The target is a DUF465 domain-containing protein from Alphaproteobacteria, possibly just one domain of it. The site of interest is a helical surface that mixes hydrophobic, polar and charged side chains.

Target sequence: MDGEFLDQQTLTETIEGLREQHVALNHEVDALTENGVIDQLKYARLKKEKLRIKDAISHLEDQLTPDIIA

Starting binder, a nanobody: QLQLQESGPGLVKPSETLSLTCTVSGGSSSSSSAIYSWIRQPPGKGLEWIGHISSNGDTVYNPSLKNRVTISVDTSKNQFSLKLSSVTAADTAVYYCARLNLGNPISVSRGQGTLVTVSS

The predicted pose of the binder on its target:
């Protein structure tokens, strides 16, 4: 059941926002490794969040097909 | 079973700030990663995405709304909010909050919407 509806423009803008957040997480992970700081729990959390955002982007991209009305 | 509920004044004067809060309840502790969005629909028009905020506080806003929008999250209250400054009649719309769960599976929850009228 489609309990929620998002139109194609809203999906596209959400995906763009998630891509920006993925880039920000990449920079945060890089900063942890470049500075030699070894907070393994934080590093693992950031990598896990990156994967979840990447998976969400893929999931939403599969819904971009305009289907439509017919 | 997440439930989202919009709250705030239904009537706002021109040039003032529209302020809404969305309360999220009924959720189990999922993966804790989520995207919190505000969307609006002016009368007789399509949906317009306003912006979103992630669990860690990062925001993305619709460029057409520029510097008028602030979205914030208060994890201690399970709430997120919208502030839209310098409103005009064009900002009259039904405002919806939504939550994208980044877990497995991915899911979307949306509130029922609240009408905000900008009085002339």
């Amino acid at each position: 059941m489609d309990g929620e509806f998002l139109d194609q423009q809203t999906l596209t803008e959400t995906i763009e926002g998630l891509r920006e957040q993925h880039v920000a997480l990449n920079h945060e992970v890089d900063a942890l490794t470049e500075n030699g700081v070894i907070d393994q729990l934080k590093y693992a959390r950031l990598k896990k969040e990156k994967l979840r955002i990447k998976d969400a982007i893929s999931h939403l991209e599969d819904q971009l097909t305009p289907d439509i009305i017919a | 079973q997440l439930q989202l509920q919009e709250s705030g004044p239904g009537l706002v004067k021109p040039s003032e700030t529209l302020s809404l809060t969305c309360t999220v309840s009924g959720g189990s502790s999922s993966s804790s990663s989520a995207i919190y969005s505000w969307i609006r629909q002016p009368p007789g028009k399509g949906l317009e995405w306003i912006g979103h905020i992630s669990s860690n506080g990062d925001t993305v806003y619709n460029p057409s709304l520029k510097n008028r929008v602030t979205i914030s999250v208060d994890t201690s209250k399970n709430q997120f909010s919208l502030k839209l400054s310098s409103v005009t009649a064009a900002d009259t719309a039904v405002y919806y909050c939504a939550r994208l769960n980044l877990g497995n599976p991915i899911s979307v929850s949306r509130g029922q919407g609240t009408l905000v009228t900008v009085s002339s």

Numbering is sequential along each chain, not an antibody scheme. Structures and the effects of each binder change are computed predictions, not measurements.

## Round 1

Problem: The starting design, our first incumbent, has no reliably predicted binding position. What do p.Ser31Gly in CDR1 and p.Asn56Ile and p.Val60Leu in CDR2 do?

Solution: Predicted binding is weaker. A more flexible CDR1 and greasier CDR2 leave the binder unplaced, so no contacts explain the drop.

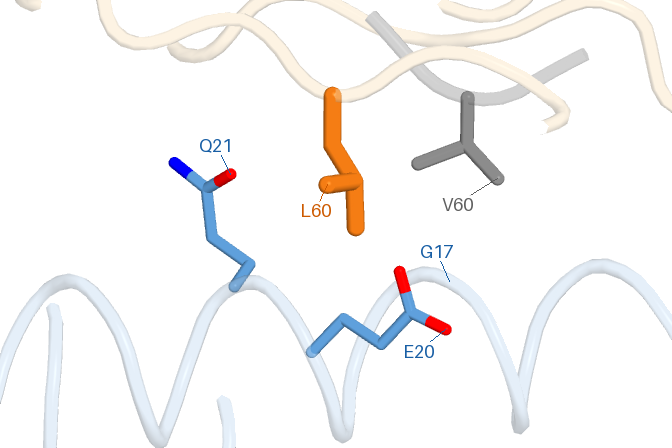
The p.Val60Leu change (old side chain gray, new orange) with target Gly17, Glu20 and Gln21 (blue). The close-ups each come from a single predicted structure, whose polar contacts are dashed; the discussion ignores those that don't recur across predictions.

## Round 2

Problem: What about p.Asn56His in CDR2, with p.Leu102Tyr and p.Ile106Asn in CDR3?

Solution: The modelled interaction gets weaker. CDR3 trades aliphatic side chains for more polar ones, but without a dependable arrangement the cause stays open.

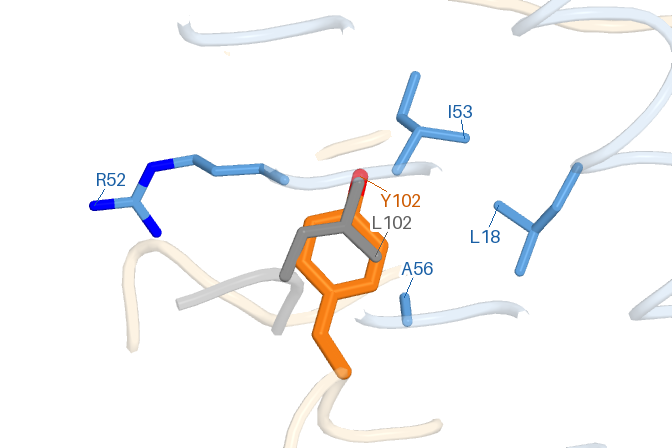
The p.Leu102Tyr change with target Arg52, Ile53 and Ala56.

## Round 3

Problem: How does the binder respond to p.Ser33His in CDR1 and p.Val108Gln in CDR3?

Solution: Predicted binding is about the same. His33 now rests against target Glu49 and Arg52, and Gln108 against target Phe5 and Leu6. Visible contacts alone need not mean progress, and the incumbent stays.

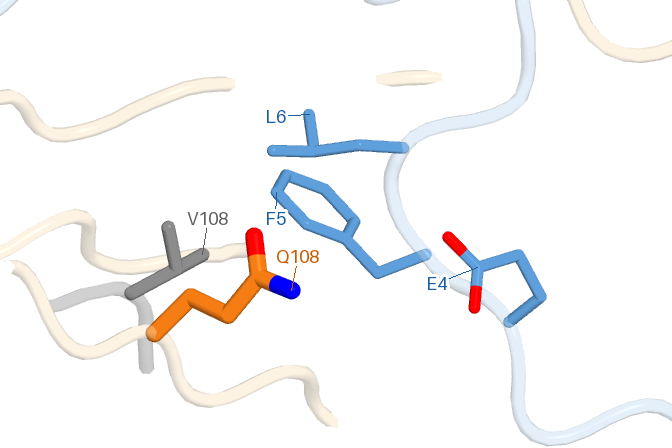
The p.Val108Gln change with target Glu4, Phe5 and Leu6.

## Round 4

Problem: What follows from two tyrosines, p.His52Tyr in CDR2 and p.Val108Tyr in CDR3?

Solution: The modelled interaction is essentially unchanged. Tyrosine can both pack and hydrogen-bond, yet the binder's placement remains uncertain, and neither change is kept.

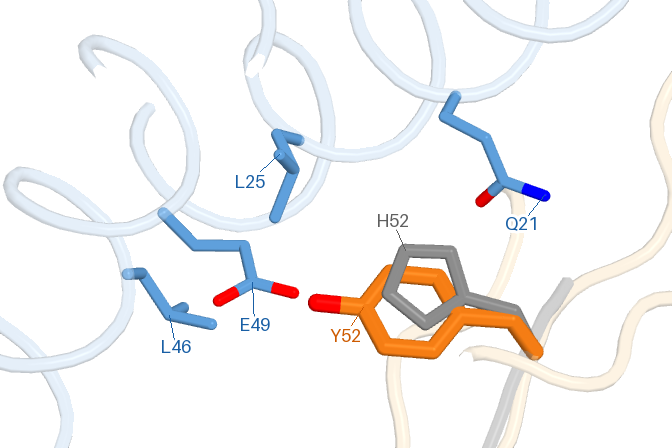
The p.His52Tyr change, old binder overlaid on the new pose, with target Gln21, Leu25, Leu46 and Glu49.

## Round 5

Problem: Suppose CDR1 takes p.Ser33Tyr and CDR3 takes p.Val108Arg?

Solution: Predicted binding weakens. With no trustworthy complex, we cannot tell whether the added ring or the added charge is responsible.

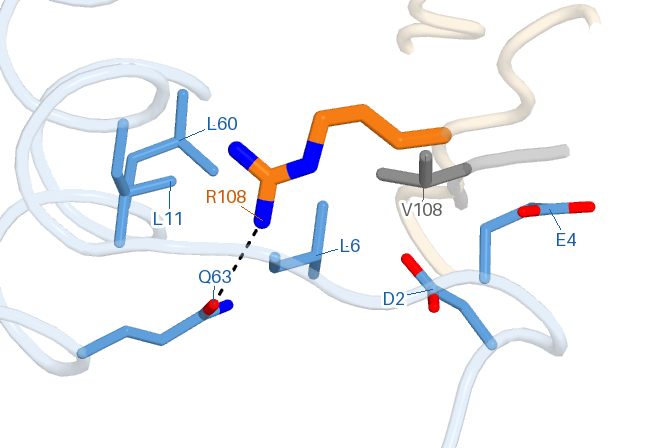
The p.Val108Arg change with target Leu6, Leu11 and Leu60.

## Round 6

Problem: What happens with p.Leu100Ile and p.Gly103Ile, both in CDR3?

Solution: The modelled interaction gets stronger, and this becomes the incumbent. The binder now has a defined position, with Ile100 against target Thr14 and Ile103 against target Arg52. Isoleucine branches close to the backbone, so it may restrain the loop while supplying packing surface. Neither change can be credited alone.

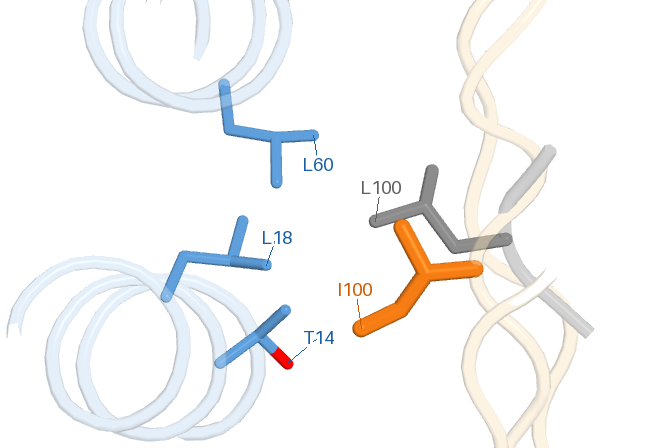
The p.Leu100Ile change with target Thr14, Leu18 and Leu60.

## Round 7

Problem: Where do p.Ser54Lys in CDR2 and p.Ile106Val in CDR3 lead?

Solution: To weaker predicted binding, with placement uncertain again. In the incumbent, Ser54 grazes target Gln21 and Glu49, while Ile106 lies against target Ala56 and His59, with a backbone hydrogen bond to the latter. Valine may cover that patch less well, or lysine may crowd its neighbours.

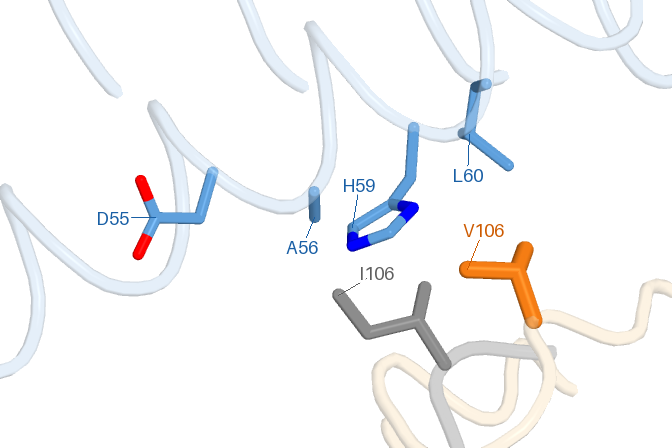
The p.Ile106Val change with target Ala56, His59 and Leu60.

## Round 8

Problem: Does swapping isomers in CDR3, p.Leu102Ile and p.Ile103Leu, matter?

Solution: Yes, the modelled interaction weakens. Before, Leu102 meets target Ile53 and Ile103 meets target Arg52; afterwards no arrangement is reliable. Size is conserved, which suggests that branching matters.

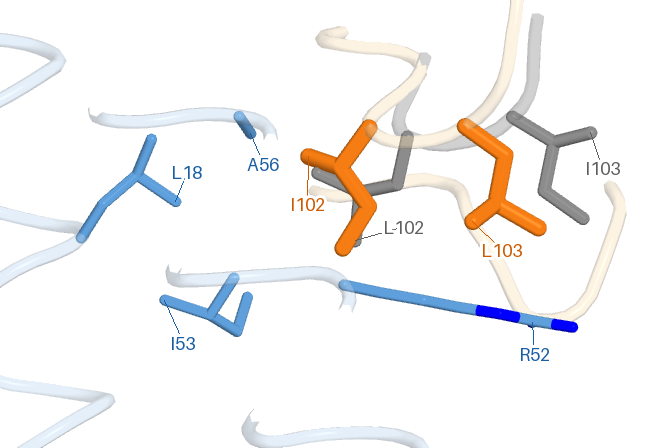
The p.Leu102Ile and p.Ile103Leu changes, overlaid on the earlier pose, with target Arg52 and Ile53.

## Round 9

Problem: What should we expect from p.His52Lys in CDR2 and p.Val108Leu in CDR3?

Solution: Predicted binding is much weaker, and the binder loses its defined position. The incumbent's His52 sits against target Gly17, Leu18 and Gln21, hydrogen-bonding to that glutamine, and Val108 touches target Leu60. Flexible lysine probably replaces the compact ring poorly, though leucine's bulk may contribute.

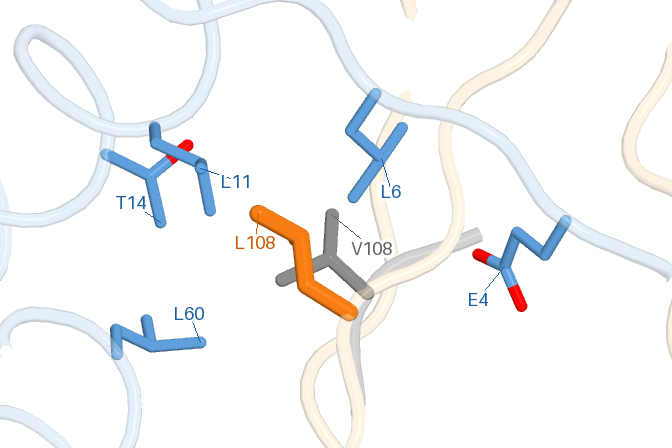
The p.Val108Leu change with target Leu11, Thr14 and Leu60.

## Round 10

Problem: And p.Ser54Thr in CDR2 with p.Leu102Arg in CDR3?

Solution: The modelled interaction gets far weaker, leaving no dependable placement. Ser54 only skims the target, whereas Leu102 contacts target Ile53. Arginine would bring charge to that hydrophobic spot beside target Arg52, a plausible but unisolated cause.

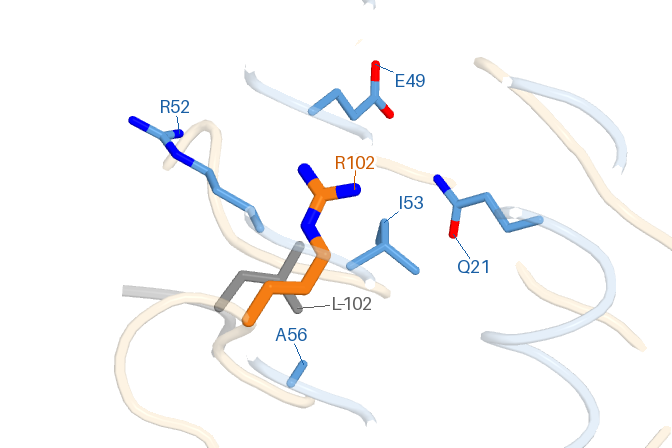
The p.Leu102Arg change, overlaid on the earlier pose, with target Glu49, Arg52 and Ile53.

## Round 11

Problem: How do p.Val60Thr in CDR2 and p.Ile106Pro in CDR3 fare?

Solution: Predicted binding is stronger, and both are carried forward. Thr60 keeps valine's contacts with target Glu20 and Gln21, adding a hydroxyl in polar surroundings. Pro106 retains target Ala56 and His59 and reaches Leu60, while its backbone hydrogen bond moves from target His59 to Gln63.

Proline may hold the loop in a fitting shape. Elsewhere, binder Pro63, Leu102 and Val108 gain contact with target Glu20, Ala56 and Thr14, respectively.

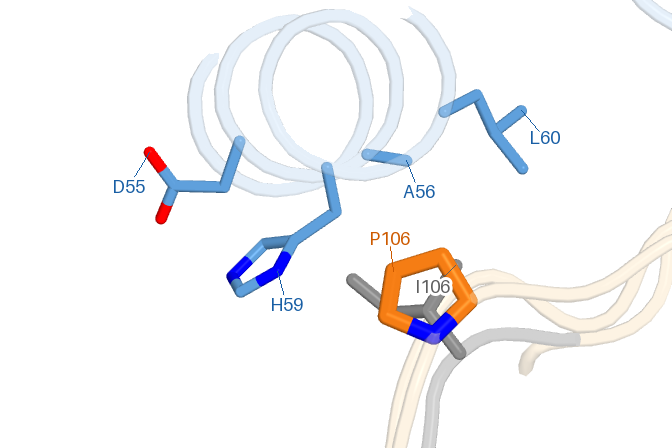
The p.Ile106Pro change with target Ala56, His59 and Leu60.

## Round 12

Problem: What comes of p.Ser33Asp and p.Ile35Tyr in CDR1?

Solution: The modelled interaction strengthens, giving a new incumbent. Where Ser33 merely brushes target Arg52, Asp33 forms a salt bridge. Ile35 scarcely reaches target Leu18, Gln21 and Ile53, but Tyr35 presses against them and hydrogen-bonds to target Gln21 and Glu49. A hydroxyl-tipped ring seems suited to this mixed patch, although either change could drive the gain.

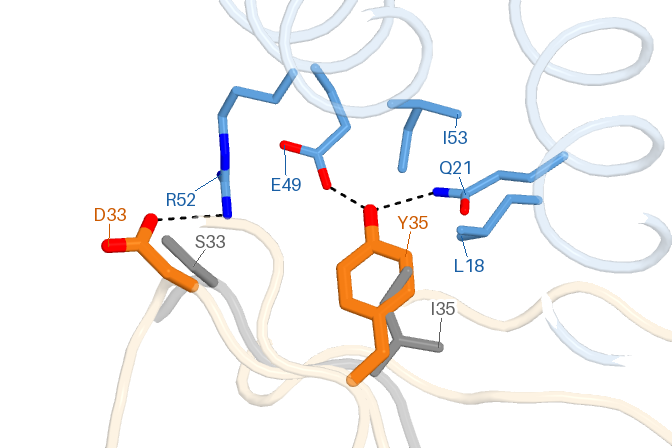
The p.Ile35Tyr and p.Ser33Asp changes with target Leu18, Gln21, Glu49 and Arg52.

## Round 13

Problem: What if each loop changes, with p.Tyr35Ser, p.Thr60Ile and p.Pro106Ile?

Solution: Predicted binding is far weaker. Ser35 loses tyrosine's packing and hydrogen bonds, hardly reaching target Glu49. Ile106 keeps target Ala56 and His59 but gives up Leu60 and Gln63. The binder shifts, rearranging framework contacts and carrying its residue 60 from target Glu20 and Gln21 to Ala24, Leu25, Glu28 and Leu46. Lost anchors may explain the slide.

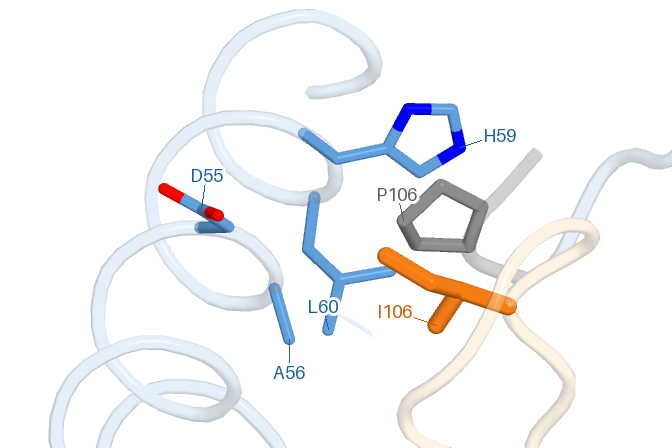
The p.Pro106Ile change with target Ala56, His59 and Leu60.

## Round 14

Problem: How does p.Tyr35Arg in CDR1 combine with p.Pro106Gln in CDR3?

Solution: The modelled interaction weakens sharply. Arg35 hydrogen-bonds to target Gln21 and forms a salt bridge with Glu49, but lacks the ring's packing and approaches the target's positive Arg52. Gln106 only grazes target Gln63. The salt bridge apparently cannot offset these costs.

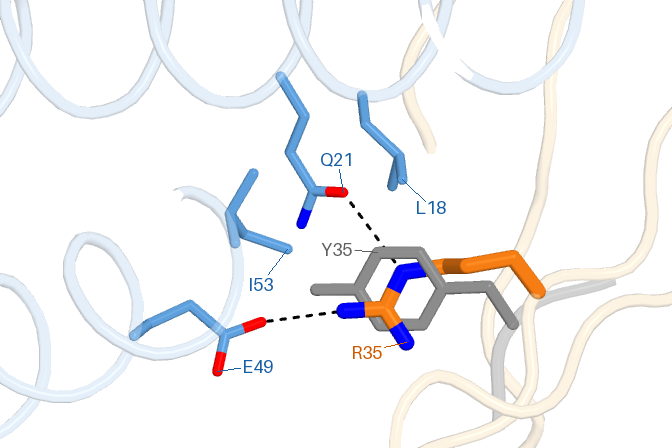
The p.Tyr35Arg change with target Leu18, Gln21 and Glu49.

## Round 15

Problem: What about uncharged replacements there, p.Tyr35Gln and p.Pro106Met?

Solution: Predicted binding is again much weaker. The binder cannot be placed reliably, so we can only infer that tyrosine's ring, proline's rigidity or both are missed.

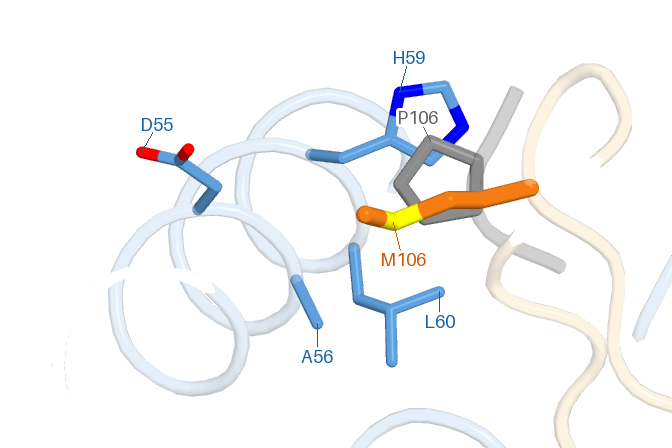
The p.Pro106Met change with target Ala56, His59 and Leu60.

## Round 16

Problem: What do p.Tyr35Glu in CDR1 and p.Thr60Val in CDR2 bring?

Solution: A far weaker modelled interaction. Val60 keeps threonine's contacts, so suspicion falls on Glu35, which still hydrogen-bonds to target Gln21 but loses the packing and puts negative charge near target Glu49. Binder Asp58 also comes close to a like charge, target Glu28.

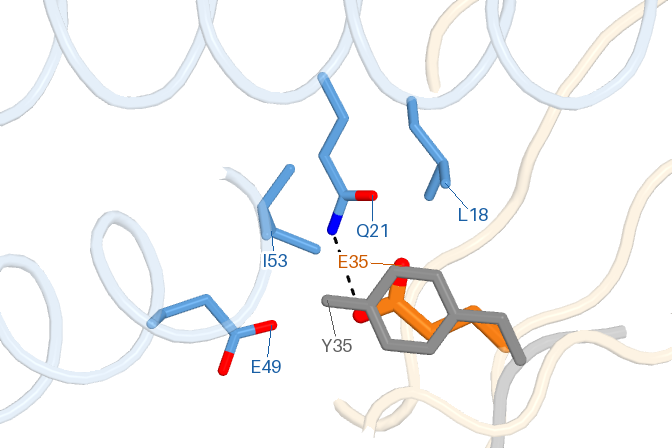
The p.Tyr35Glu change with target Gln21, Glu49 and Ile53.

## Round 17

Problem: Which way do p.Tyr61Asn in CDR2 and p.Leu102Met in CDR3 move things?

Solution: Predicted binding gets weaker. Met102 keeps target Ile53 and Ala56 and adds Arg52, but Asn61 loses tyrosine's faint touch on target Glu20, and binder Leu47 leaves target Thr10. These small differences do not clearly explain the result.

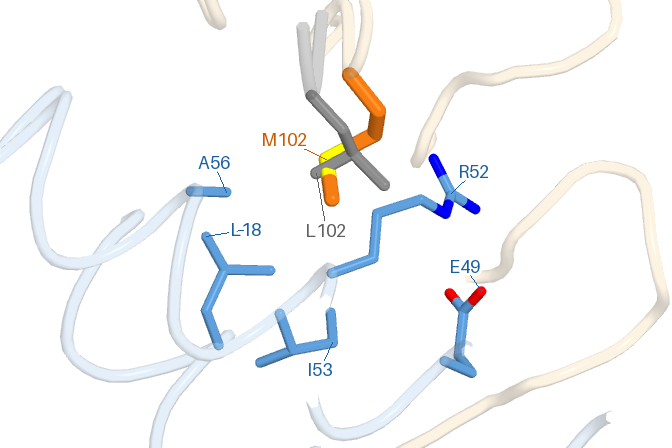
The p.Leu102Met change with target Arg52, Ile53 and Ala56.

## Round 18

Problem: What is the effect of p.Ser31Asp in CDR1, p.Thr59Ala in CDR2 and p.Leu102Phe in CDR3?

Solution: The modelled interaction gets stronger, and all three join the incumbent. Phe102 keeps target Ala56 and trades Ile53 for Arg52, to which binder Asp33 gains a backbone hydrogen bond. An aromatic face can pair well with arginine, which may help here. Binder positions 31 and 59 make no persistent contact before or after, but could act indirectly.

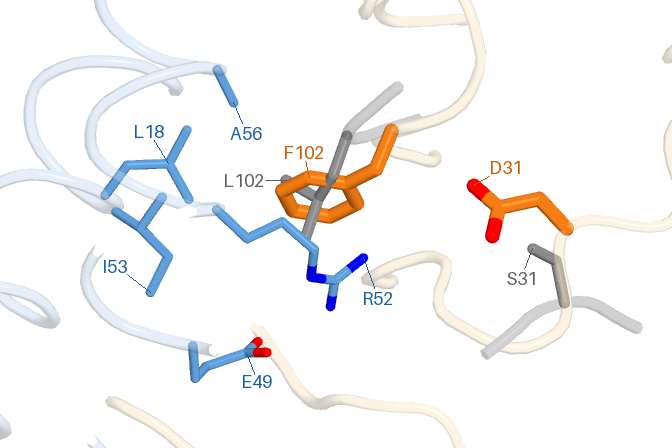
The p.Leu102Phe and p.Ser31Asp changes with target Arg52, Ile53 and Ala56.

## Round 19

Problem: How does CDR3 take p.Phe102Gln and p.Val108Thr?

Solution: Predicted binding is much weaker, and placement becomes unreliable. The incumbent's Phe102 lies against target Arg52 and Ala56, and its Val108 among target Leu11, Thr14 and Leu60. Polar replacements probably suit these packing roles poorly.

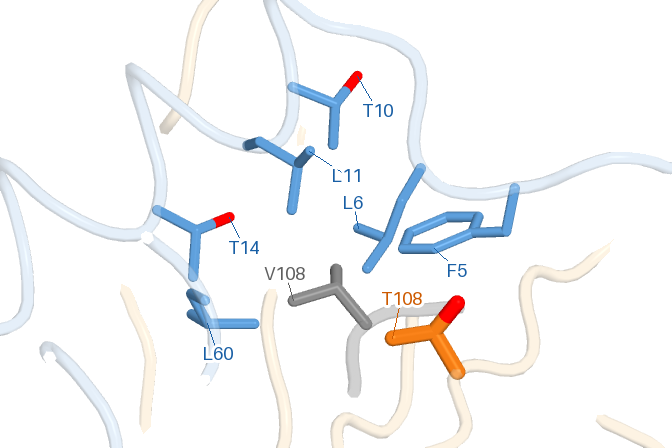
The p.Val108Thr change with target Leu11, Thr14 and Leu60.

## What the target wants

The best design comes from round 18 and accumulates the changes of rounds 6, 11, 12 and 18. Its predicted binding is far stronger than the start's, though confidence in the interface is moderate.

Final sequence: QLQLQESGPGLVKPSETLSLTCTVSGGSSSDSDAYYSWIRQPPGKGLEWIGHISSNGDATYNPSLKNRVTISVDTSKNQFSLKLSSVTAADTAVYYCARINFINPPSVSRGQGTLVTVSS

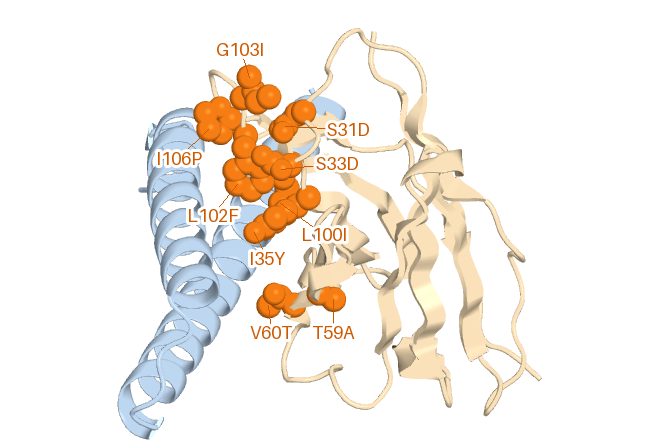
The final complex, target pale blue and binder pale orange, with side chains that differ from the start as orange spheres.

Around target Leu18 and Gln21, the predictions favor rings that both pack and hydrogen-bond: binder Tyr35, which also reaches target Glu49, and binder His52, with the small Thr60 alongside. At target Arg52 they favor aromatic Phe102 and Asp33, whose final contact is a backbone hydrogen bond rather than the earlier salt bridge.

Elsewhere in CDR3 they favor compact nonpolar residues: Ile100 on target Thr14, Pro106 on target Ala56, His59 and Leu60, and Val108 on target Leu11, Thr14 and Leu60. The binder's framework contributes too, notably Leu47 and Trp49 along the target's first helix and Arg110 in a salt bridge with target Asp7.

Because changes come in groups, these preferences are inferences. The predictions argue against trading binder Tyr35 for a ringless polar or charged residue, replacing Pro106, placing lysine at binder position 52, or putting arginine or glutamine at 102.